# Nanobody substitutions against a Roadblock/LAMTOR2 protein

The surface under review is a group of β-strands on a Roadblock/LAMTOR2 domain-containing protein from Rhodospirillales, where hydrophobic side chains lie beside backbone groups available for hydrogen bonding. A 121-residue nanobody covers it. Every structure and binding effect described here is predicted by computation, and none is measured.

Target sequence: MALQEDVKQVMGSLLAVAQLVLKQQGALTPFGVAMTTDGEILHLAGEEGIEPAEAIERLTAACAKSAKAGDYRATAIAYDVLITHPETGEDRDAVAVNFDHRENASVIYCLPYGIAGGEVELEQPLTQQGEGRVFQNTAGGAGGPGGGGIIQP

Starting nanobody: QVQLQESGGGLVQAGGSLRLSCAASGRSISDYTMGWYRQAPGKERELVATISSIGIKFYADSVRGRFTIARDNAKNTVYLQMNSLNPEDTAVYYCNAAPPGGTGPGGEQYWGQGTQVTVSS

Here is the predicted structure of the unmutated complex.
Amino acid sequence: MALQEDVKQVMGSLLAVAQLVLKQQGALTPFGVAMTTDGEILHLAGEEGIEPAEAIERLTAACAKSAKAGDYRATAIAYDVLITHPETGEDRDAVAVNFDHRENASVIYCLPYGIAGGEVELEQPLTQQGEGRVFQNTAGGAGGPGGGGIIQP
Amino acid sequence: QVQLQESGGGLVQAGGSLRLSCAASGRSISDYTMGWYRQAPGKERELVATISSIGIKFYADSVRGRFTIARDNAKNTVYLQMNSLNPEDTAVYYCNAAPPGGTGPGGEQYWGQGTQVTVSS
């Protein structure tokens, strides 16, 4: 199983969409990407007209349902956040991505961005341990020590 | 074992400002999601703001634009700057530290004793 390759493919597809939407709209509403067990990339639209937090919850629940059914091997949910950058102390807009993989990897990637002159610049990701809500057969999959290090996209 | 101690509460007139502090001891908070919650008499405790270990911030709609959460890992302290206060902000404010990867119920979380904020009209 090529976990690192799956991260690159899923994140690559997801961030391309995020960058396009940010360029066109100046903001990002929640959406997702899933990788099927045979490696196909599917795009998952977030529900319109609801709060972003609720859209994220519904996307997460839908991904978890399909993962339990054996349909997906990886999922990623992208959304817009405000951060205080841990190194600079600056408030920044960022794309947050909840990435989950059936090999018990769960990571939140956070990519600060700027929009200047109609161009979107995504910066190097910050990472933290994810919540492990998508591929859990038992509680605590993402919290277990077997998750290894954080994998960079 | 994290111990949390809030300070900075008090009585303030509507339109005023307060800054709450939450000093943590026993363990570094650098890997924790830190949060502020509040509870008015007869109401359930509600989320006010959180800040994750990498700086992701979340605010309740009722405080967005008026309150700012900040963390200072070197001082092991989290802050809540509260501006444009109104009487509906009157509550006991609690500091919370949640483990990496979640703030949900049943996780290992730590709470402070709370600090009273009273906003007079």
């Amino acid at each position: 199983m090529a976990l690192q390759e799956d991260v690159k493919q899923v994140m690559g597809s997801l961030l391309a969409v995020a960058q396009l939407v940010l360029k066109q709209q100046g903001a990002l509403t929640p959406f997702g990407v899933a990788m099927t067990t045979d490696g196909e990339i599917l795009h998952l639209a977030g529900e319109e007209g609801i709060e972003p937090a609720e859209a994220i919850e519904r996307l997460t629940a839908a991904c978890a349902k399909s993962a339990k059914a054996g349909d997906y091997r990886a999922t990623a949910i992208a959304y817009d956040v405000l951060i205080t950058h841990p190194e600079t102390g600056e408030d920044r807009d960022a794309v947050a991505v909840n990435f989950d993989h059936r090999e018990n990897a769960s990571v939140i990637y956070c990519l600060p961005y700027g929009i200047a002159g109609g161009e979107v610049e995504l910066e190097q990701p910050l990472t933290q341990q994810g919540e492990g809500r998508v591929f859990q057969n038992t509680a605590g999959g993402a919290g277990g020590p077997g998750g290894g290090g954080i994998i960079q996209p | 074992q994290v111990q949390l101690q809030e300070s900075g509460g008090g009585l303030v007139q509507a339109g005023g400002s307060l800054r709450l502090s939450c000093a943590a001891s026993g363990r570094s908070i650098s890997d924790y999601t830190m949060g502020w919650y509040r509870q008015a008499p007869g109401k359930e405790r509600e989320l006010v703001a959180t800040i994750s270990s990498i700086g992701i911030k979340f605010y309740a709609d009722s405080v967005r634009g008026r309150f700012t959460i900040a963390r200072d890992n070197a001082k092991n302290t989290v802050y809540l700057q509260m501006n444009s206060l109104n009487p509906e902000d009157t509550a006991v404010y609690y500091c919370n530290a949640a483990p990496p990867g979640g703030t949900g119920p049943g996780g290992e979380q730590y709470w402070g004793q709370g600090t009273q904020v009273t906003v007079s009209s």

Numbering is sequential along each chain, with no antibody scheme. At the start, the binder's CDR2 loop pairs with the target strand carrying Leu82 and Thr84 and reaches across to the target's Gln128. Each round makes two substitutions in the binder and is compared with the working design, the best one so far.

## Round 1: serine in place of Pro100, isoleucine in place of Thr103

In CDR3, Pro100 only grazes the target's Gln129, and Thr103 has no lasting contact. The predicted effect is negative. The variant has no reliable pose, and so few contacts are at stake that they do not explain the loss. The starting sequence remains the working design.

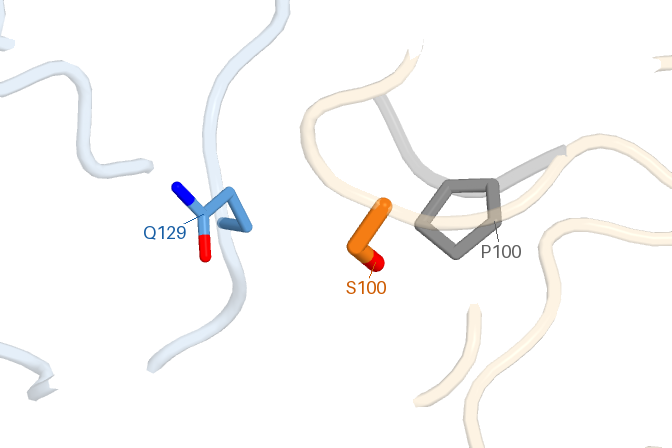
Serine in place of Pro100 near the target's Gln129, with the old side chain gray, the new one orange and target residues blue. Dashes in these pictures mark polar contacts in a single prediction; a bond that most other predictions lack is treated as absent in the text.

## Round 2: proline in place of Ser53, threonine in place of Ile56

The binder's Ser53 brushes the target's Gln128, while the binder's Ile56 rests against the target's Val81, Ile83 and Cys110. Computed binding goes down sharply, and no dependable pose emerges. Threonine may be too small and polar for that hydrophobic patch, or proline may distort CDR2. Neither is kept.

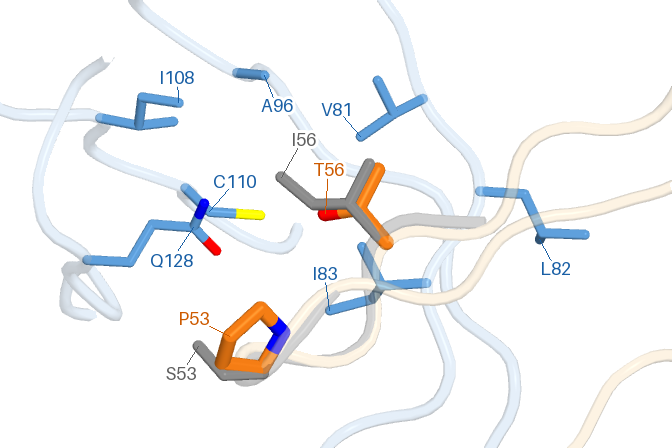
Proline in place of Ser53 and threonine in place of Ile56, laid onto the earlier pose by the target's Val81, Ile83, Cys110 and Gln128.

## Round 3: histidine in place of Gly101, asparagine in place of Gly102

Gly101 skims the target's Gln129, Gly130 and Glu131, and Gly102 has no stable partner. The pair is strongly disfavored by the calculation and is dropped. The binder's placement becomes uncertain, perhaps because CDR3 needs the close approach or backbone freedom of at least one glycine.

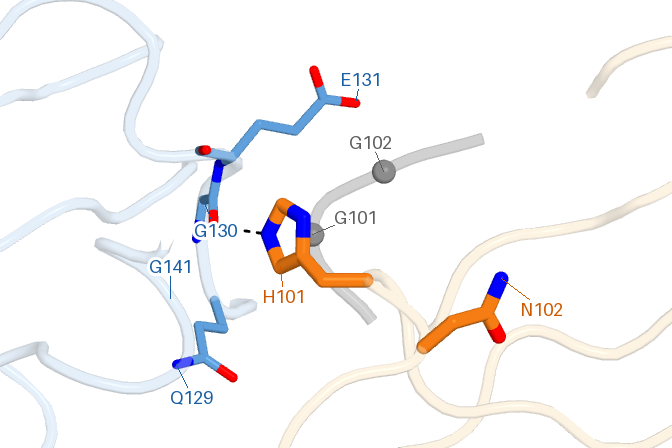
Histidine in place of Gly101 and asparagine in place of Gly102, with the target's Gln129, Gly130 and Glu131.

## Round 4: glycine in place of Ser53, histidine in place of Ile54

Next to the lightly engaged Ser53, Ile54 lies against the target's Cys110, Leu126, Thr127 and Gln128. The change is predicted to be highly deleterious, with no trustworthy pose. A polar ring may fit poorly where isoleucine sits, and glycine may loosen the turn. The working design stands.

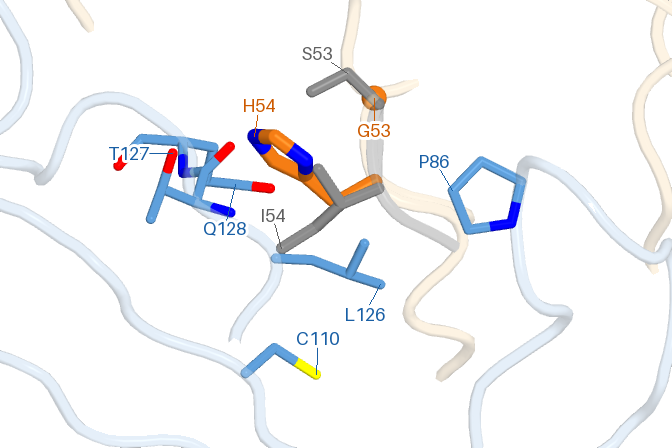
Glycine in place of Ser53 and histidine in place of Ile54, laid onto the earlier pose by the target's Cys110, Leu126 and Gln128.

## Round 5: histidine in place of Ile54, tyrosine in place of Lys57

Ile54 has the contacts just described. Lys57 pairs its backbone with the target's Leu82 and leans on that residue, hydrogen-bonds to the target's Thr84, and forms a salt bridge with the target's Asp91. The predicted effect is strongly negative, so both substitutions are discarded. No pose is convincing. Tyrosine cannot supply the salt bridge, though histidine may also contribute.

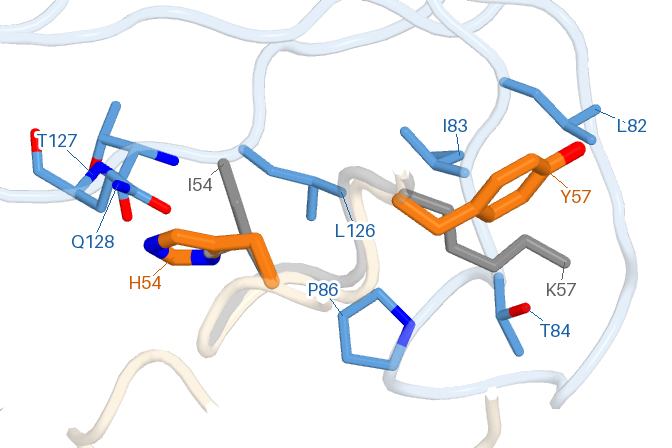
Histidine in place of Ile54 and tyrosine in place of Lys57, laid onto the earlier pose by the target's Leu82, Thr84 and Gln128.

## Round 6: isoleucine in place of Ser52, aspartate in place of Gly104

Ser52 hydrogen-bonds to the target's Gln128, whereas Gly104 makes no consistent contact. Computed binding falls a long way, and the variant is set aside without a reliable pose. Isoleucine lacks a hydrogen-bonding side chain, and aspartate may be unwelcome near the target's acidic residues.

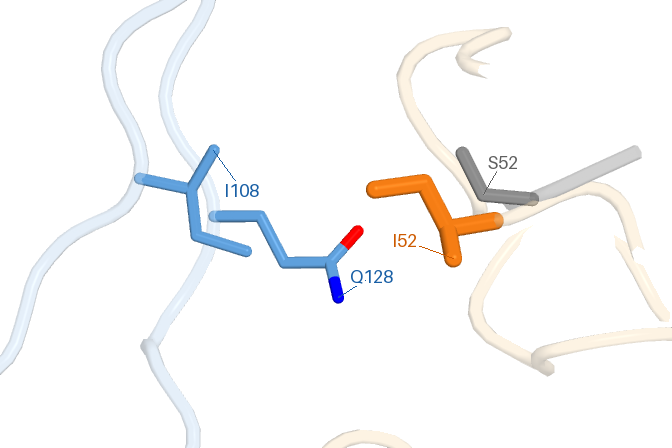
Isoleucine in place of Ser52, with the target's Ile108 and Gln128.

## Round 7: isoleucine in place of Gly55, valine in place of Ile56

Gly55 shares a backbone hydrogen bond with the target's Thr84, and the binder's Ile56 covers the target's Val81, Ile83 and Cys110. The calculation heavily disfavors this pair, which is not kept. The complex cannot be placed with confidence. Branched isoleucine may strain the turn at 55, while valine may underfill the hydrophobic patch.

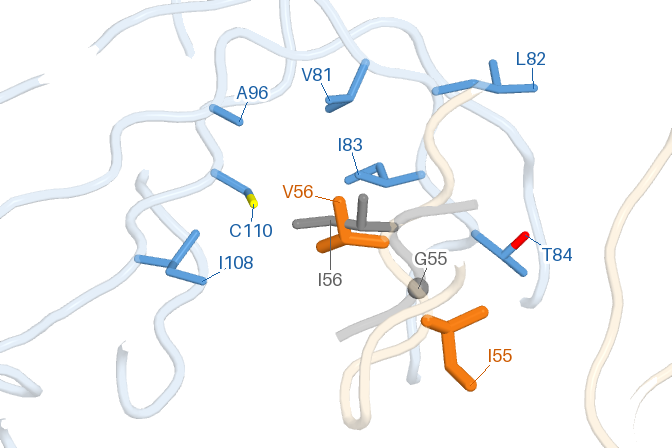
Isoleucine in place of Gly55 and valine in place of Ile56, with the target's Val81, Ile83, Thr84 and Cys110.

## Round 8: glutamine in place of Ile54, aspartate in place of Lys57

Ile54 contacts the target's Cys110 and Leu126 through Gln128, and Lys57 holds the salt bridge to the target's Asp91. These substitutions are predicted to be severely deleterious and yield no dependable pose. Aspartate would face a like charge, and glutamine makes a hydrophobic position polar. The starting sequence stays.

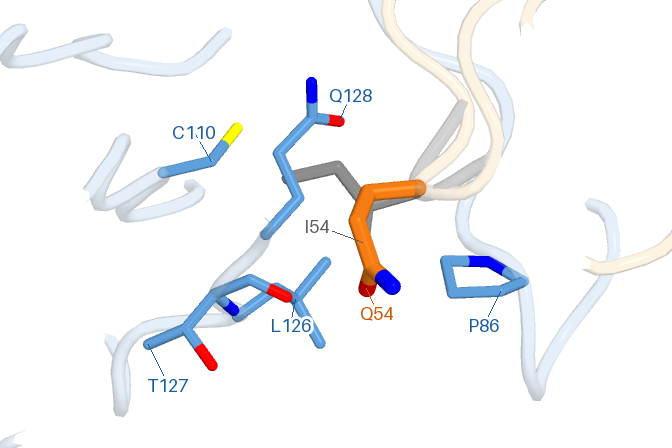
Glutamine in place of Ile54, laid onto the earlier pose by the target's Cys110, Leu126, Thr127 and Gln128.

## Round 9: glutamine in place of Ser52, asparagine in place of Gly55

Ser52 bonds to the target's Gln128, and the Gly55 backbone to the target's Thr84. Computed binding goes up, and this becomes the working design.

Both bonds survive, and Gln52 also rests against the target's Gln128. Asparagine often adopts glycine-like turn geometry, which may explain its fit. The pose shifts, bringing the binder's Phe58 onto the target's Pro52 and Ile56, and the binder's Leu47 onto the target's Ala53. The binder's Ile54 leaves the target's Cys110, Leu126 and Thr127. The new helix contacts may account for the gain, but neither substitution can be credited alone.

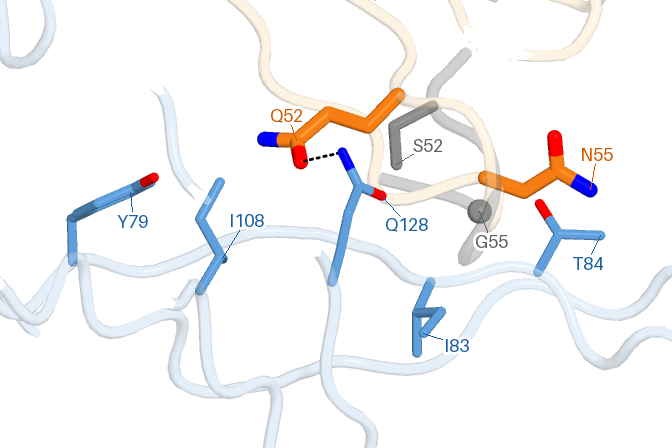
Glutamine in place of Ser52 and asparagine in place of Gly55, with the target's Tyr79, Thr84 and Gln128.

## Round 10: serine in place of Gln52, serine in place of Pro100

Gln52 bonds to and lies against the target's Gln128, while Pro100 grazes the target's Gln129 and Gly130. The predicted effect is strongly positive, and both serines are carried forward.

The restored Ser52 keeps the hydrogen bond, and Ser100 only brushes the target's Gln128. As the pose moves again, framework Ser62 gains a backbone hydrogen bond to the target's Glu51, and the binder's Leu47 leaves the target's Ala53. These small changes hardly explain so large a gain. Ser100 also appears in round 1, so its effect may depend on the surrounding sequence.

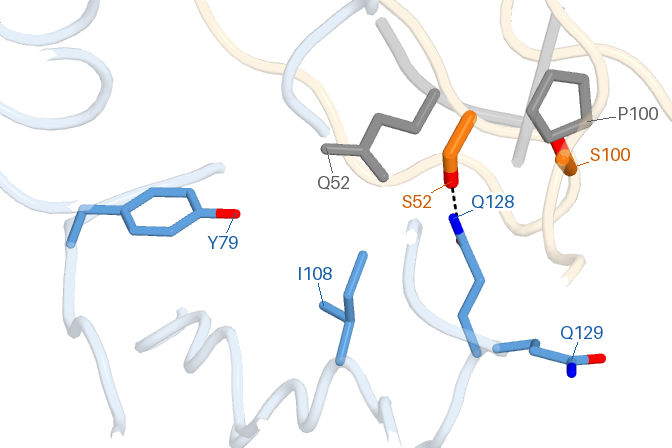
Serine in place of both Gln52 and Pro100, with the target's Tyr79, Gln128 and Gln129.

## Round 11: isoleucine in place of Gly102, isoleucine in place of Thr103

Gly102 now lightly touches the target's Gly130 and Glu131, and Thr103 just reaches the latter. The pair is predicted to be beneficial and joins the working design.

In a shifted pose, Ile102 settles on the target's Tyr79 and Ile108, and Ile103 on the target's Ala53, Ile56, Glu57 and Tyr79. Both isoleucines and Gly104 make backbone hydrogen bonds to the target's Glu131. Ser100 now meets the target's Gln129 and bonds to the target's Gly130 backbone. Burying hydrophobic surface between helix and strands probably anchors CDR3. Ile103, like Ser100, fares differently here than in round 1.

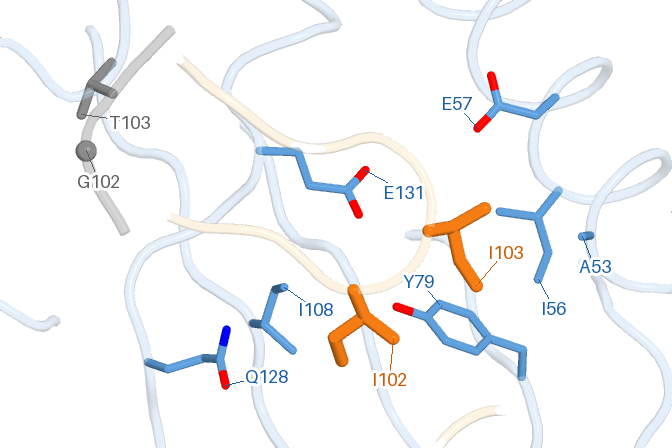
Isoleucine in place of both Gly102 and Thr103, with the old binder laid onto the new pose by the target's Ile56, Tyr79, Ile108 and Glu131.

## Round 12: serine in place of Lys57, lysine in place of Tyr59

Lys57 engages the target's Leu82, Thr84 and Asp91, and Tyr59 rests on that same leucine. Computed binding drops steeply, so the working design is unchanged.

The strand pairing slips by two residues. Lys59 inherits the contacts of Lys57, and Ser57 takes over Asn55's backbone bond to the target's Thr84. The binder's Ile56 loses the target's Val81 and Ile83. New contacts from the binder's Arg64, Gly65 and Ile103 apparently cannot compensate, which suggests that the lysine helps set the strand register.

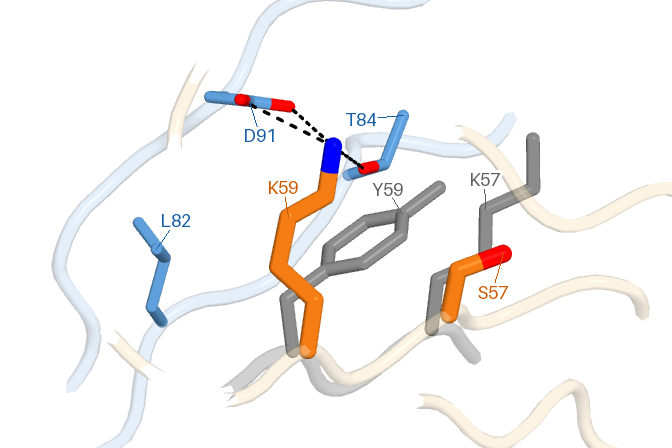
Serine in place of Lys57 and lysine in place of Tyr59, with the old binder laid onto the new pose by the target's Leu82, Thr84 and Asp91.

## Round 13: phenylalanine in place of Ile54, proline in place of Gly106

Ile54 lies against the target's Gln128, and Gly106 skims the target's Glu131. The calculation disfavors the pair, and it is dropped.

Phe54 finds no additional partner, while Pro106 meets the target's Arg133. Ser100 loses the target's Gln129, and Ile103 loses the target's Glu57 and its backbone bond to the target's Glu131. Proline may pull CDR3 out of position, although phenylalanine could share the cost.

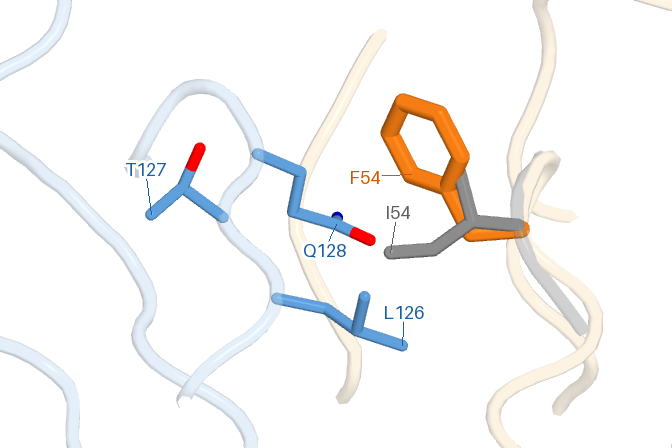
Phenylalanine in place of Ile54, with the target's Leu126, Thr127 and Gln128.

## Round 14: proline in place of Ile54, glycine in place of Ile103

Ile54 contacts the target's Gln128, while Ile103 spans the target's helix and Tyr79 and bonds to the target's Glu131. The predicted effect is negative and large, and neither substitution is kept.

Pro54 retains its contact, but Gly103 scarcely reaches the target's Ala53 and Tyr79. All three CDR3 backbone bonds to the target's Glu131 vanish, as does Ser100's contact with the target's Gln129. The isoleucine side chain probably holds the loop where those bonds can form.

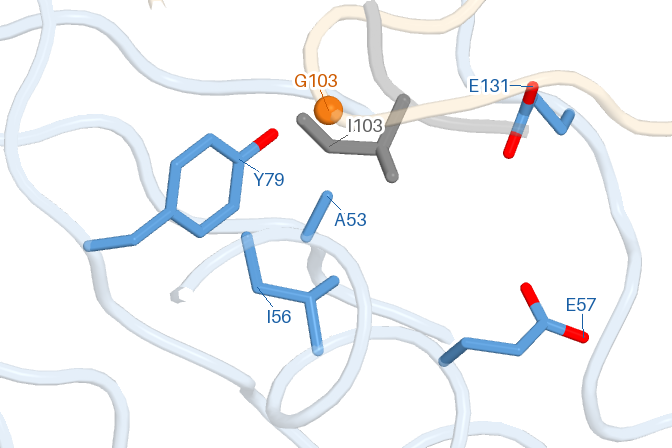
Glycine in place of Ile103, with the target's Ala53, Ile56, Glu57, Tyr79 and Glu131.

## Round 15: threonine in place of Ser52, glycine in place of Ile102

Ser52 bonds to the target's Gln128. Ile102 covers the target's Tyr79 and Ile108 and makes a backbone bond to the target's Glu131. Computed binding goes down, and the working design stands.

Thr52 keeps the hydrogen bond and adds packing, but Gly102 merely grazes the target's Gly130 through Gly132. The pose shifts, Ser100 loses both its contacts, and Ile103 leaves the target's Ala53. The missing hydrophobic side chain is the likelier cause.

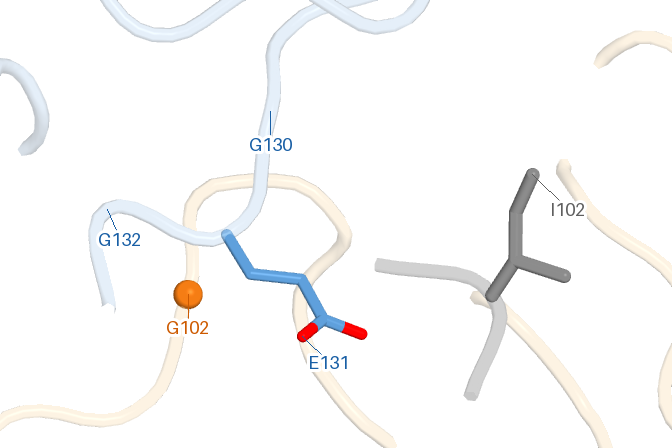
Glycine in place of Ile102, with the old binder laid onto the new pose by the target's Gly130, Glu131 and Gly132.

## Round 16: asparagine in place of Phe58, threonine in place of Ser100

Phe58 sits among the target's Pro52, Ala53, Ile56, Tyr79 and Val81. Ser100 touches the target's Gln129 and bonds to the target's Gly130 backbone. The pair is predicted to be highly deleterious and is discarded. No reliable pose remains, plausibly because small, polar asparagine cannot fill the ring's hydrophobic site, though threonine's share is unknown.

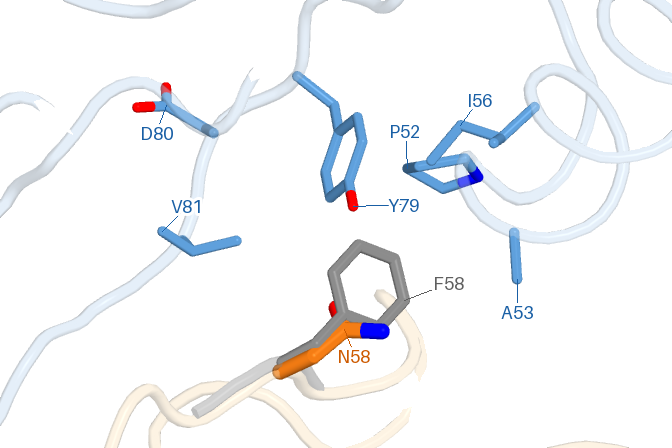
Asparagine in place of Phe58, laid onto the earlier pose by the target's Pro52, Ala53, Ile56, Tyr79 and Val81.

## Round 17: aspartate in place of Ile103, glutamate in place of Gly104

Ile103 rests on the target's helix and Tyr79, and both binder residues make backbone bonds to the target's Glu131. The variant is strongly disfavored by the calculation and is not kept. Its pose is uncertain. It removes a hydrophobic anchor and would bring negative charges toward the target's Glu57 and Glu131, both likely costs.

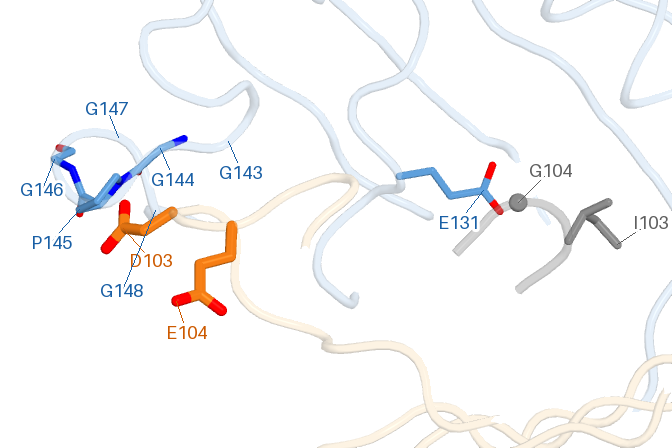
Aspartate in place of Ile103 and glutamate in place of Gly104, laid onto the earlier pose by the target's Glu131 and glycine-rich tail.

## The resulting design

The best design comes from round 11, with asparagine in place of Gly55, serine in place of Pro100, and isoleucine in place of both Gly102 and Thr103. Its interface is modelled with confidence, and its predicted binding is far better than at the start.

Final nanobody: QVQLQESGGGLVQAGGSLRLSCAASGRSISDYTMGWYRQAPGKERELVATISSINIKFYADSVRGRFTIARDNAKNTVYLQMNSLNPEDTAVYYCNAAPSGIIGPGGEQYWGQGTQVTVSS

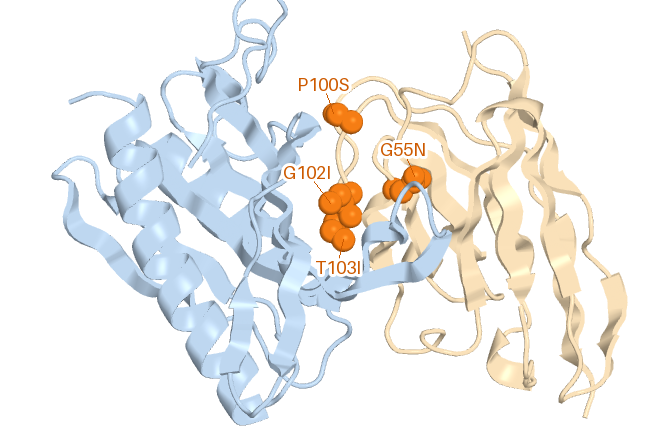
The whole final complex, with the target pale blue, the binder pale orange and side chains that differ from the start as orange spheres.

## What this target wants from a binder

The predictions favor a CDR2 paired in register with the target's Leu82 and Thr84. That pairing uses a turn-friendly residue such as asparagine at binder position 55 and lysine at 57, facing the target's Asp91. Binder position 56 favors isoleucine against the target's Val81, Ile83 and Cys110, and 58 a large hydrophobic ring between helix and strand. Beside the target's Gln128, the preferred binder residues are a small hydrogen-bonding serine at 52 and isoleucine at 54.

In CDR3, the predictions favor isoleucines at 102 and 103 around the target's Tyr79. Small residues at 100, 101 and 104 accompany them, bonding to the target's Gln128, Gly130 and Glu131.

The calculations argue against shrinking the hydrophobic anchors or making them polar, moving the lysine, and placing acidic residues at binder positions 57, 103 or 104. Because substitutions come in pairs and the pose moves between rounds, each single-position preference remains an inference.